Side-Chain Swaps in a Minibinder Against a Tox-REase-7 Domain

The target, from a Tox-REase-7 domain-containing protein of Skermanella stibiiresistens: MTVSLNKRFGDAFEAAALSAIRSVVKKTRSYSHALRRITYPDARTDTFLAEVKSGAEVTLTPQIAAQLSIAKEEGLLYYLVVNMQTQVAPEVLARISSHAPSGAEGVAKGMVVRFETSSGKFFRY

The starting binder, 87 residues long: MRRVRRLIRKVLRRPPTGGLFSEFKRLSKGVDDPRLSAFLRRALIIYAQALMEAIASGVDKDEAAEAADERVKEELKKLEKELEKEE

Folding the sequences together gives this model.
């Protein structure tokens, strides 16, 4: 019951957030050459990679590290989308805010945003 | 260089109503310059970032597009100055 309910909430949050940023909702196989790791970002476009996390806390996982590496290598922005109550670990915040996509160093960075499903709106972290 | 600078000035005269990057990209077709190509990629990323920042600040999409146009204008002014220094 509890595990199934938490999964349904997470899936619904992900679907709503990805729809709100009008991204192609498909998990695209991506490879980090620097970390030699495959990952599937929740959204990938010509300008950004995005990962959606609806849990209570986000820490620096191999998945997030690989996605940041891929975004840097491919010259993409990186967005981490969380809910209104999610706590993002300081090292994740630091890595995302210091993200410098190749070809846009010094002029672009990653961003953590909150998404509120009840309003369909994004807010600053 | 002169061609690109003239093009930039033409775009800078336009108001930032939410279509400025697309117009600059359209007018830049046929100009084969590696620095322009690198600039276009960088400007696209800046435009996308400005849109997300504005949306996360609670502005509607039209205001976000205008804000993104302003950011692209800032970068075009910088590019123009760099090109001017080279003649």
């Amino acid at each position: 019951m509890t595990v199934s309910l938490n999964k349904r909430f997470g899936d619904a949050f992900e679907a709503a957030a990805l729809s709100a940023i009008r991204s192609v909702v498909k998990k695209t196989r991506s490879y980090s050459h620097a970390l030699r790791r495959i990952t599937y970002p929740d959204a990938r476009t010509d300008t950004f990679l995005a990962e959606v996390k609806s849990g209570a806390e986000v820490t620096l996982t191999p998945q997030i590290a690989a996605q940041l590496s891929i975004a840097k290598e491919e010259g993409l922005l990186y967005y981490l989308v969380v809910n209104m109550q999610t706590q993002v670990a300081p090292e994740v915040l630091a890595r995302i805010s210091s993200h410098a996509p190749s070809g846009a160093e010094g002029v672009a960075k990653g961003m953590v945003v909150r998404f509120e499903t009840s309003s369909g709106k994004f807010f600053r972290y | 260089m002169r061609r690109v600078r003239r093009l930039i000035r033409k775009v800078l005269r336009r108001p930032p109503t939410g279509g400025l990057f697309s117009e600059f990209k359209r007018l830049s077709k046929g100009v084969d310059d590696p620095r322009l190509s690198a600039f276009l990629r960088r400007a696209l990323i800046i435009y996308a970032q400005a849109l997300m920042e504005a949306i996360a600040s609670g502005v509607d999409k039209d205001e976000a597009a205008e804000a993104a146009d302003e950011r692209v204008k800032e970068e075009l002014k910088k590019l123009e100055k760099e090109l001017e220094k080279e003649e």

The site combines target strand residues (Leu77, Tyr79, Met111, Val113 and Lys121 to Arg124), helical Ile21, and loops bearing Arg22, Asp46, Thr47, Gly75 and Pro101 to Lys109. The binder meets it mainly through its third helix. All structures and outcomes here come from computation, not measurement. Each step makes one swap in the binder and is compared with the baseline, the best design so far.

The first step is R41N. Binder Arg41 hydrogen-bonds to the backbone of target Asp46 and Gly75. The variant ranks lower, and no reliable binding geometry emerges. Asparagine is probably too short to reach the backbone groups that arginine bridges.

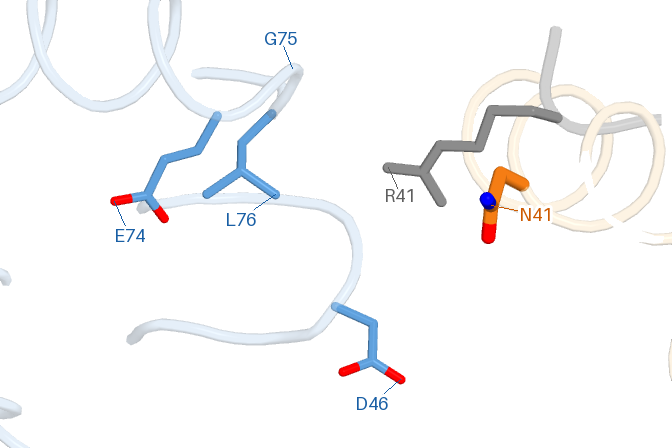
R41N near target Asp46 and Gly75, with the old side chain gray, the new one orange and target residues blue. In every panel, a dashed line is a polar contact in that particular model; the text goes by what most predictions agree on, which may be fewer bonds.

I45T alters an isoleucine that rests against target Thr47, Leu77 and Ala104. This design scores below the baseline. Its placement is also uncertain, perhaps because threonine brings less bulk and a hydroxyl to a largely nonpolar patch.

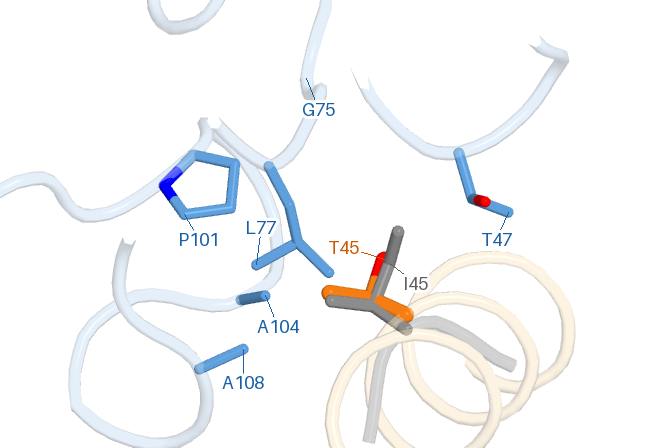
I45T with target Thr47, Leu77 and Ala104.

In Q49H, the original glutamine touches target Leu77 and Ala108 and hydrogen-bonds to the Lys109 backbone. The swap is expected to enhance affinity and becomes the baseline. Histidine keeps these interactions and adds packing against target Lys109 and Met111, while binder Ile45 gains target Pro101 and binder Arg42 loses target Val107. The ring may fit this surface more snugly than a flexible amide.

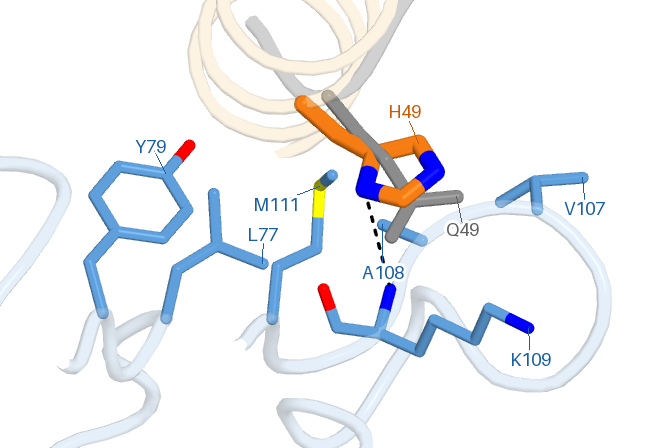
Q49H with target Leu77, Ala108, Lys109 and Met111.

M52N replaces a methionine nestled among target Ile21, Tyr79, Met111 and Val113. The variant is predicted to bind far worse, and the model cannot dock it with confidence. A short, polar amide would likely leave this hydrophobic cluster unfilled while shedding water for little return.

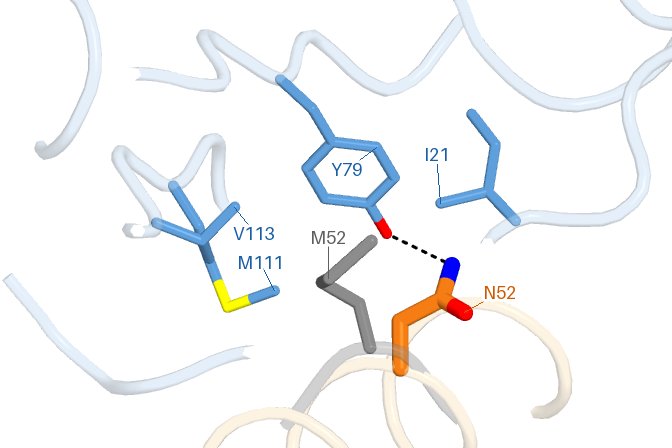
M52N with target Ile21, Tyr79, Met111 and Val113.

H49S removes the ring that contacts target Leu77, Ala108, Lys109 and Met111. The design ranks about level, so histidine stays. Serine touches only Leu77 and Ala108 and lacks the bond to Lys109, while binder Arg42 regains target Val107. Neither the ring nor its hydrogen bond appears essential, so extra packing cannot fully explain histidine's advantage over glutamine.

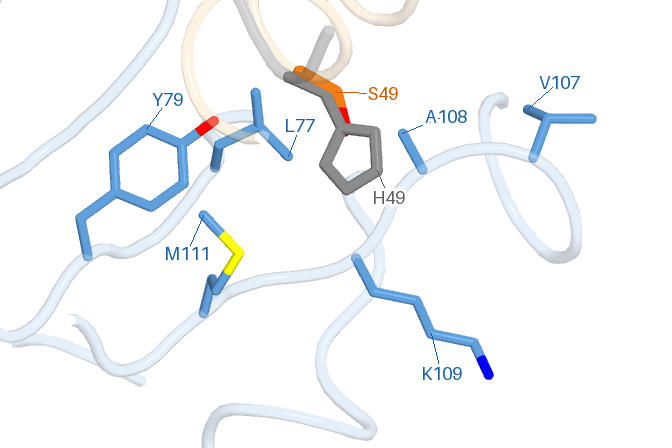
H49S with target Leu77, Ala108, Lys109 and Met111.

Next comes S57K, at a serine that hydrogen-bonds to target Arg124. Affinity is expected to fall. Lysine finds no stable partner, and binder His49 loses touch with target Met111. A positive charge near Arg124 is a plausible liability.

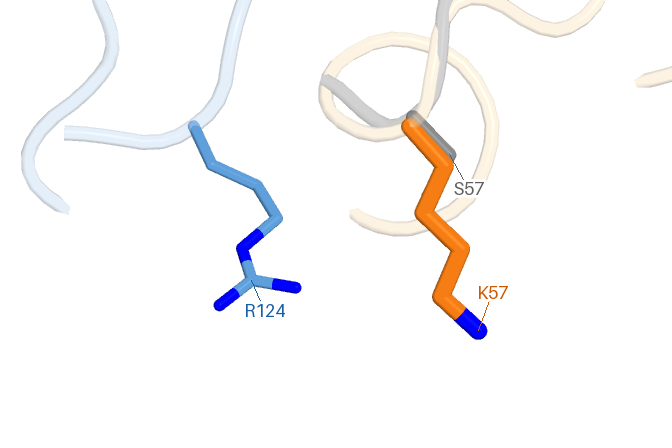
S57K beside target Arg124.

I55L exchanges an isoleucine lying against target Phe122 for its isomer. The result scores above the baseline and replaces it. Leucine still meets Phe122, but binder Gly58 now forms a backbone-to-backbone hydrogen bond with that residue, while binder Ser57 gives up its bond to target Arg124. Leucine branches farther from the main chain, which may let the end of the helix settle against the target strand.

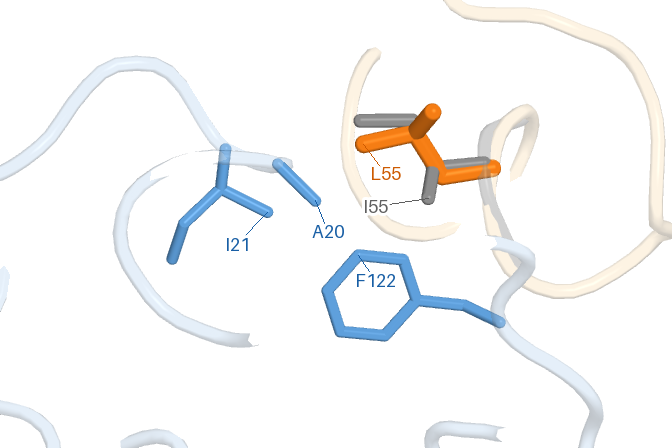
I55L with target Ile21 and Phe122.

K61W moves to the binder's fourth helix, where Lys61 only grazes target Arg22. The new design is predicted to bind better and is carried forward. Tryptophan lies against target Ile21 and Arg22. The gain probably comes from removing a like charge and supplying a broad ring suited to both an aliphatic side chain and an arginine.

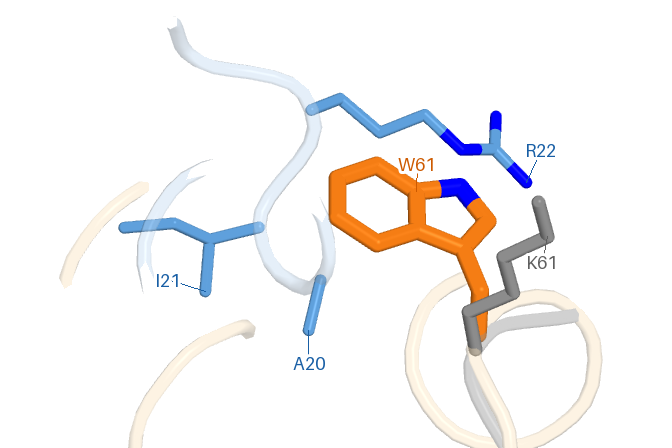
K61W with target Ala20, Ile21 and Arg22.

A48N enlarges an alanine whose backbone hydrogen-bonds to target Tyr79. The ranking is essentially unchanged, and alanine remains. Asparagine keeps that bond, adds hydrogen bonds to target Thr47 and Tyr79, and touches target Phe48 and Leu77. Elsewhere, binder Lys25 loses a salt bridge with target Asp46, and binder Gly58 loses its backbone bonds to target Lys121 and Phe122. Gains and losses may cancel.

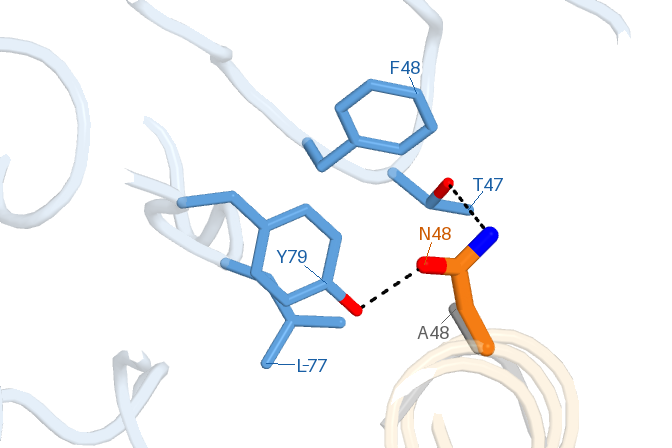
A48N with target Thr47, Phe48, Leu77 and Tyr79.

With I46M, the residue changed is an isoleucine in contact with target Val107. The variant scores on a par with the baseline and is not kept. Methionine only brushes Val107, which suggests that close packing here matters little.

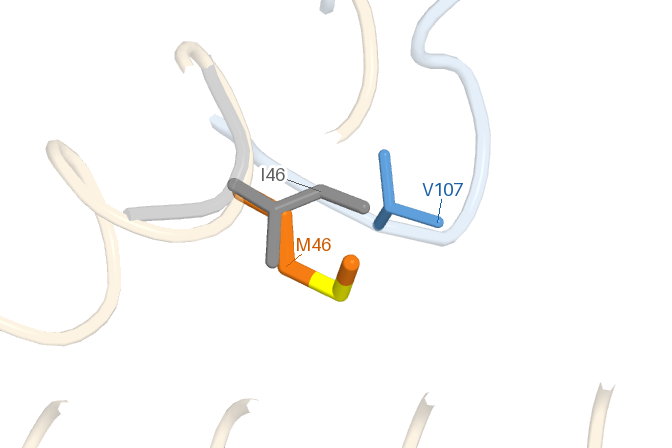
I46M beside target Val107.

R42K shortens an arginine that hydrogen-bonds to the backbone of target Gly103. Predicted affinity holds steady, as does the baseline. Lysine makes the same bond and also rests on Gly103, so either long, basic donor seems to serve.

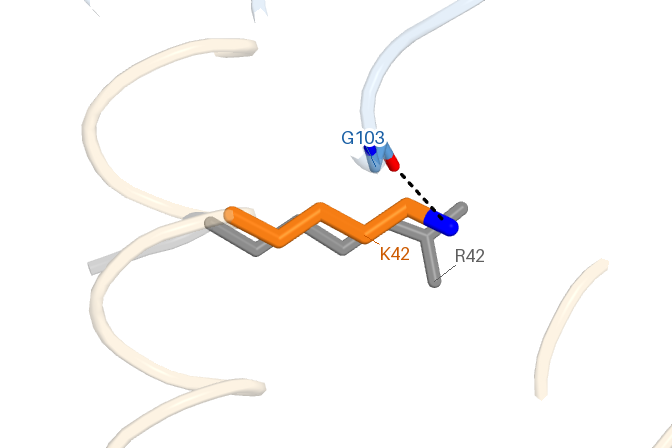
R42K beside target Gly103.

L44A trims a leucine that scarcely reaches target Thr47. The design ranks about the same and is set aside. Alanine's contact is just as marginal, as befits a peripheral position. The bonds made by binder Lys25 and Gly58 disappear again, this time with no new contacts to offset them, so they may be individually dispensable.

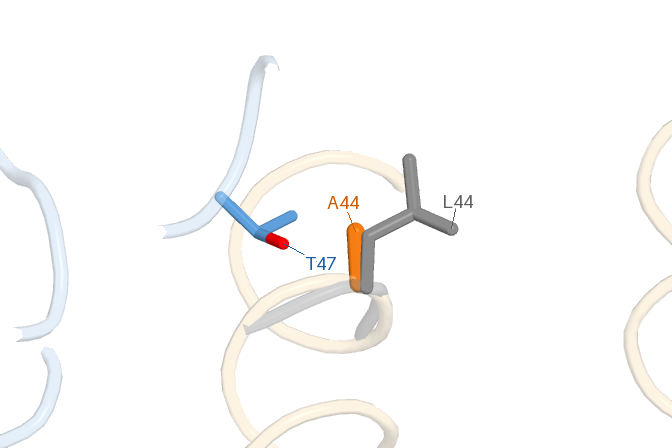
L44A beside target Thr47.

H49A returns to the histidine that spans target Leu77, Ala108, Lys109 and Met111. This swap is expected to reduce affinity. Alanine retains only Leu77 and Ala108, binder Met52 loses target Met111, and the Lys25 salt bridge breaks. Serine had the same direct partners at no cost, so local contacts do not explain the drop, although looser packing around Met52 could contribute.

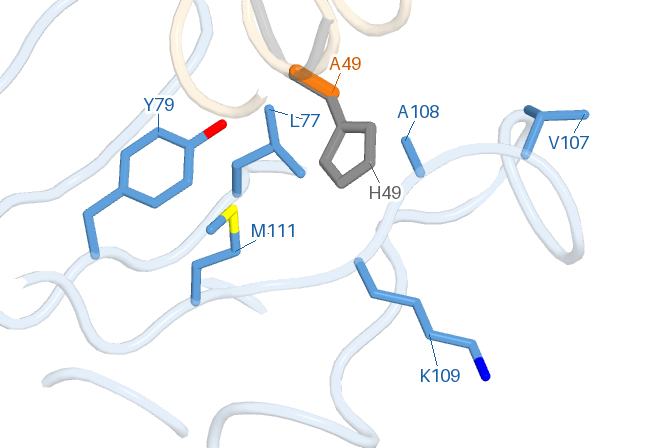
H49A with target Leu77, Ala108, Lys109 and Met111.

L55I restores isoleucine where leucine touches target Phe122, now with Trp61 present. It scores below the baseline. The Phe122 contact survives and binder Ser57 recovers its bond to target Arg124, but binder Ala56 stops packing on Arg124 and Gly58 loses its bonds to the strand. Leucine thus wins in both backgrounds, probably through the overall seating of the helix end rather than any single bond.

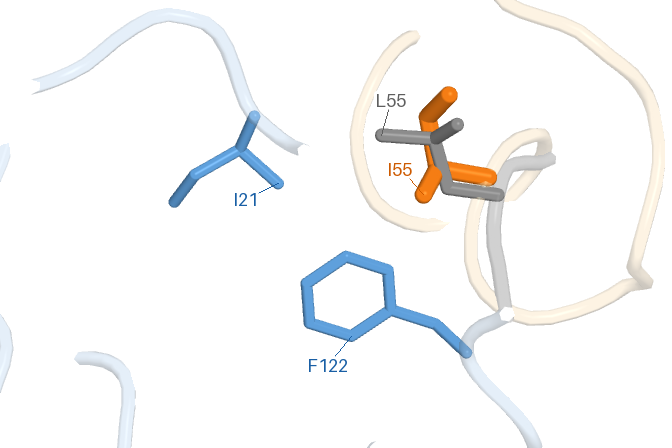
L55I with target Ile21 and Phe122.

G58E adds a side chain to the loop glycine whose backbone bonds to target Lys121 and Phe122. The variant ranks lower. Glutamate touches target Phe123 instead, and both bonds vanish. Since other swaps lose them harmlessly, the cost may also reflect crowding or a backbone shape that glycine adopts more easily.

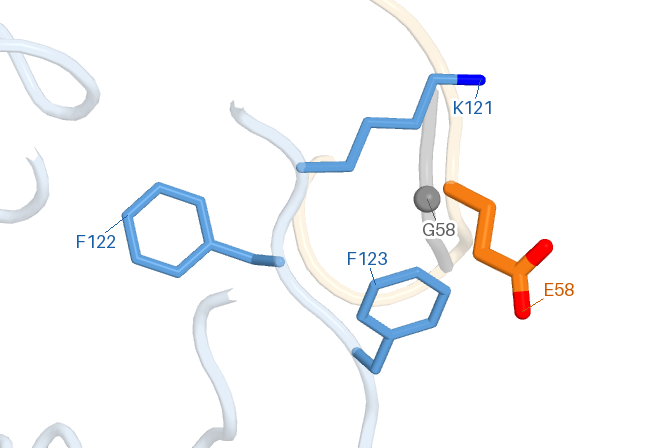
G58E with target Lys121, Phe122 and Phe123.

E53D shortens a glutamate that leans on target Met111. Predicted binding is about the same, and glutamate stays. Aspartate keeps that contact and gains a salt bridge and a backbone hydrogen bond with target Arg124. Competition from water may offset such polar gains.

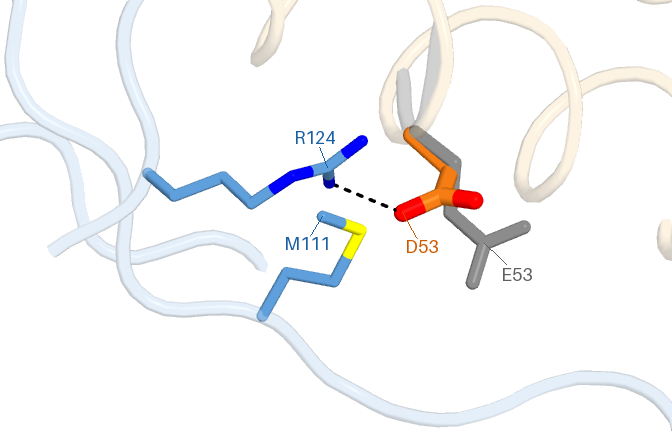
E53D with target Met111 and Arg124.

The best design carries Q49H, I55L and K61W. It ranks far higher than the start, and its interface is predicted with confidence.

Its sequence: MRRVRRLIRKVLRRPPTGGLFSEFKRLSKGVDDPRLSAFLRRALIIYAHALMEALASGVDWDEAAEAADERVKEELKKLEKELEKEE

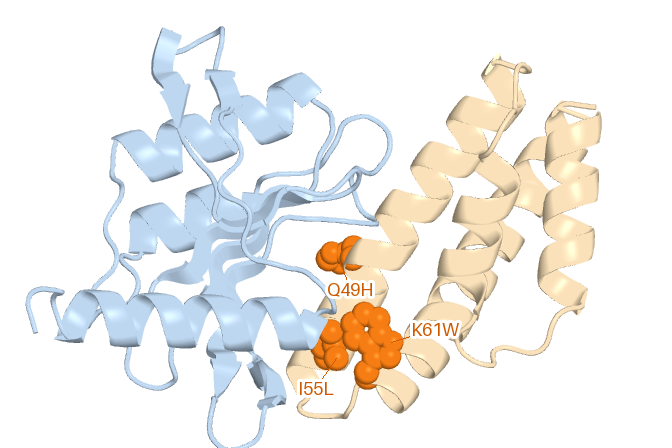
The final complex, with the target pale blue, the binder pale orange and the side chains that differ from the start as orange spheres.

For this target, the predictions favor a hydrophobic center: binder Met52 among target Ile21, Tyr79, Met111 and Val113, and binder Ile45 over target Thr47, Leu77 and Pro101. At one end, binder Arg41 provides a long donor for the backbone of target Asp46 and Gly75. At the other, the preference is for binder Leu55 against target Phe122, Gly58 beside the strand, and aromatic Trp61 over target Ile21 and Arg22. Binder position 49 does better with histidine or serine than with glutamine or alanine, while positions 42, 44, 46, 48 and 53 tolerate the alternatives tried.

The predictions argue against smaller polar residues at binder positions 41, 45 and 52, isoleucine at 55, glutamate at 58, and lysine at 57 or 61, where it sits near a target arginine.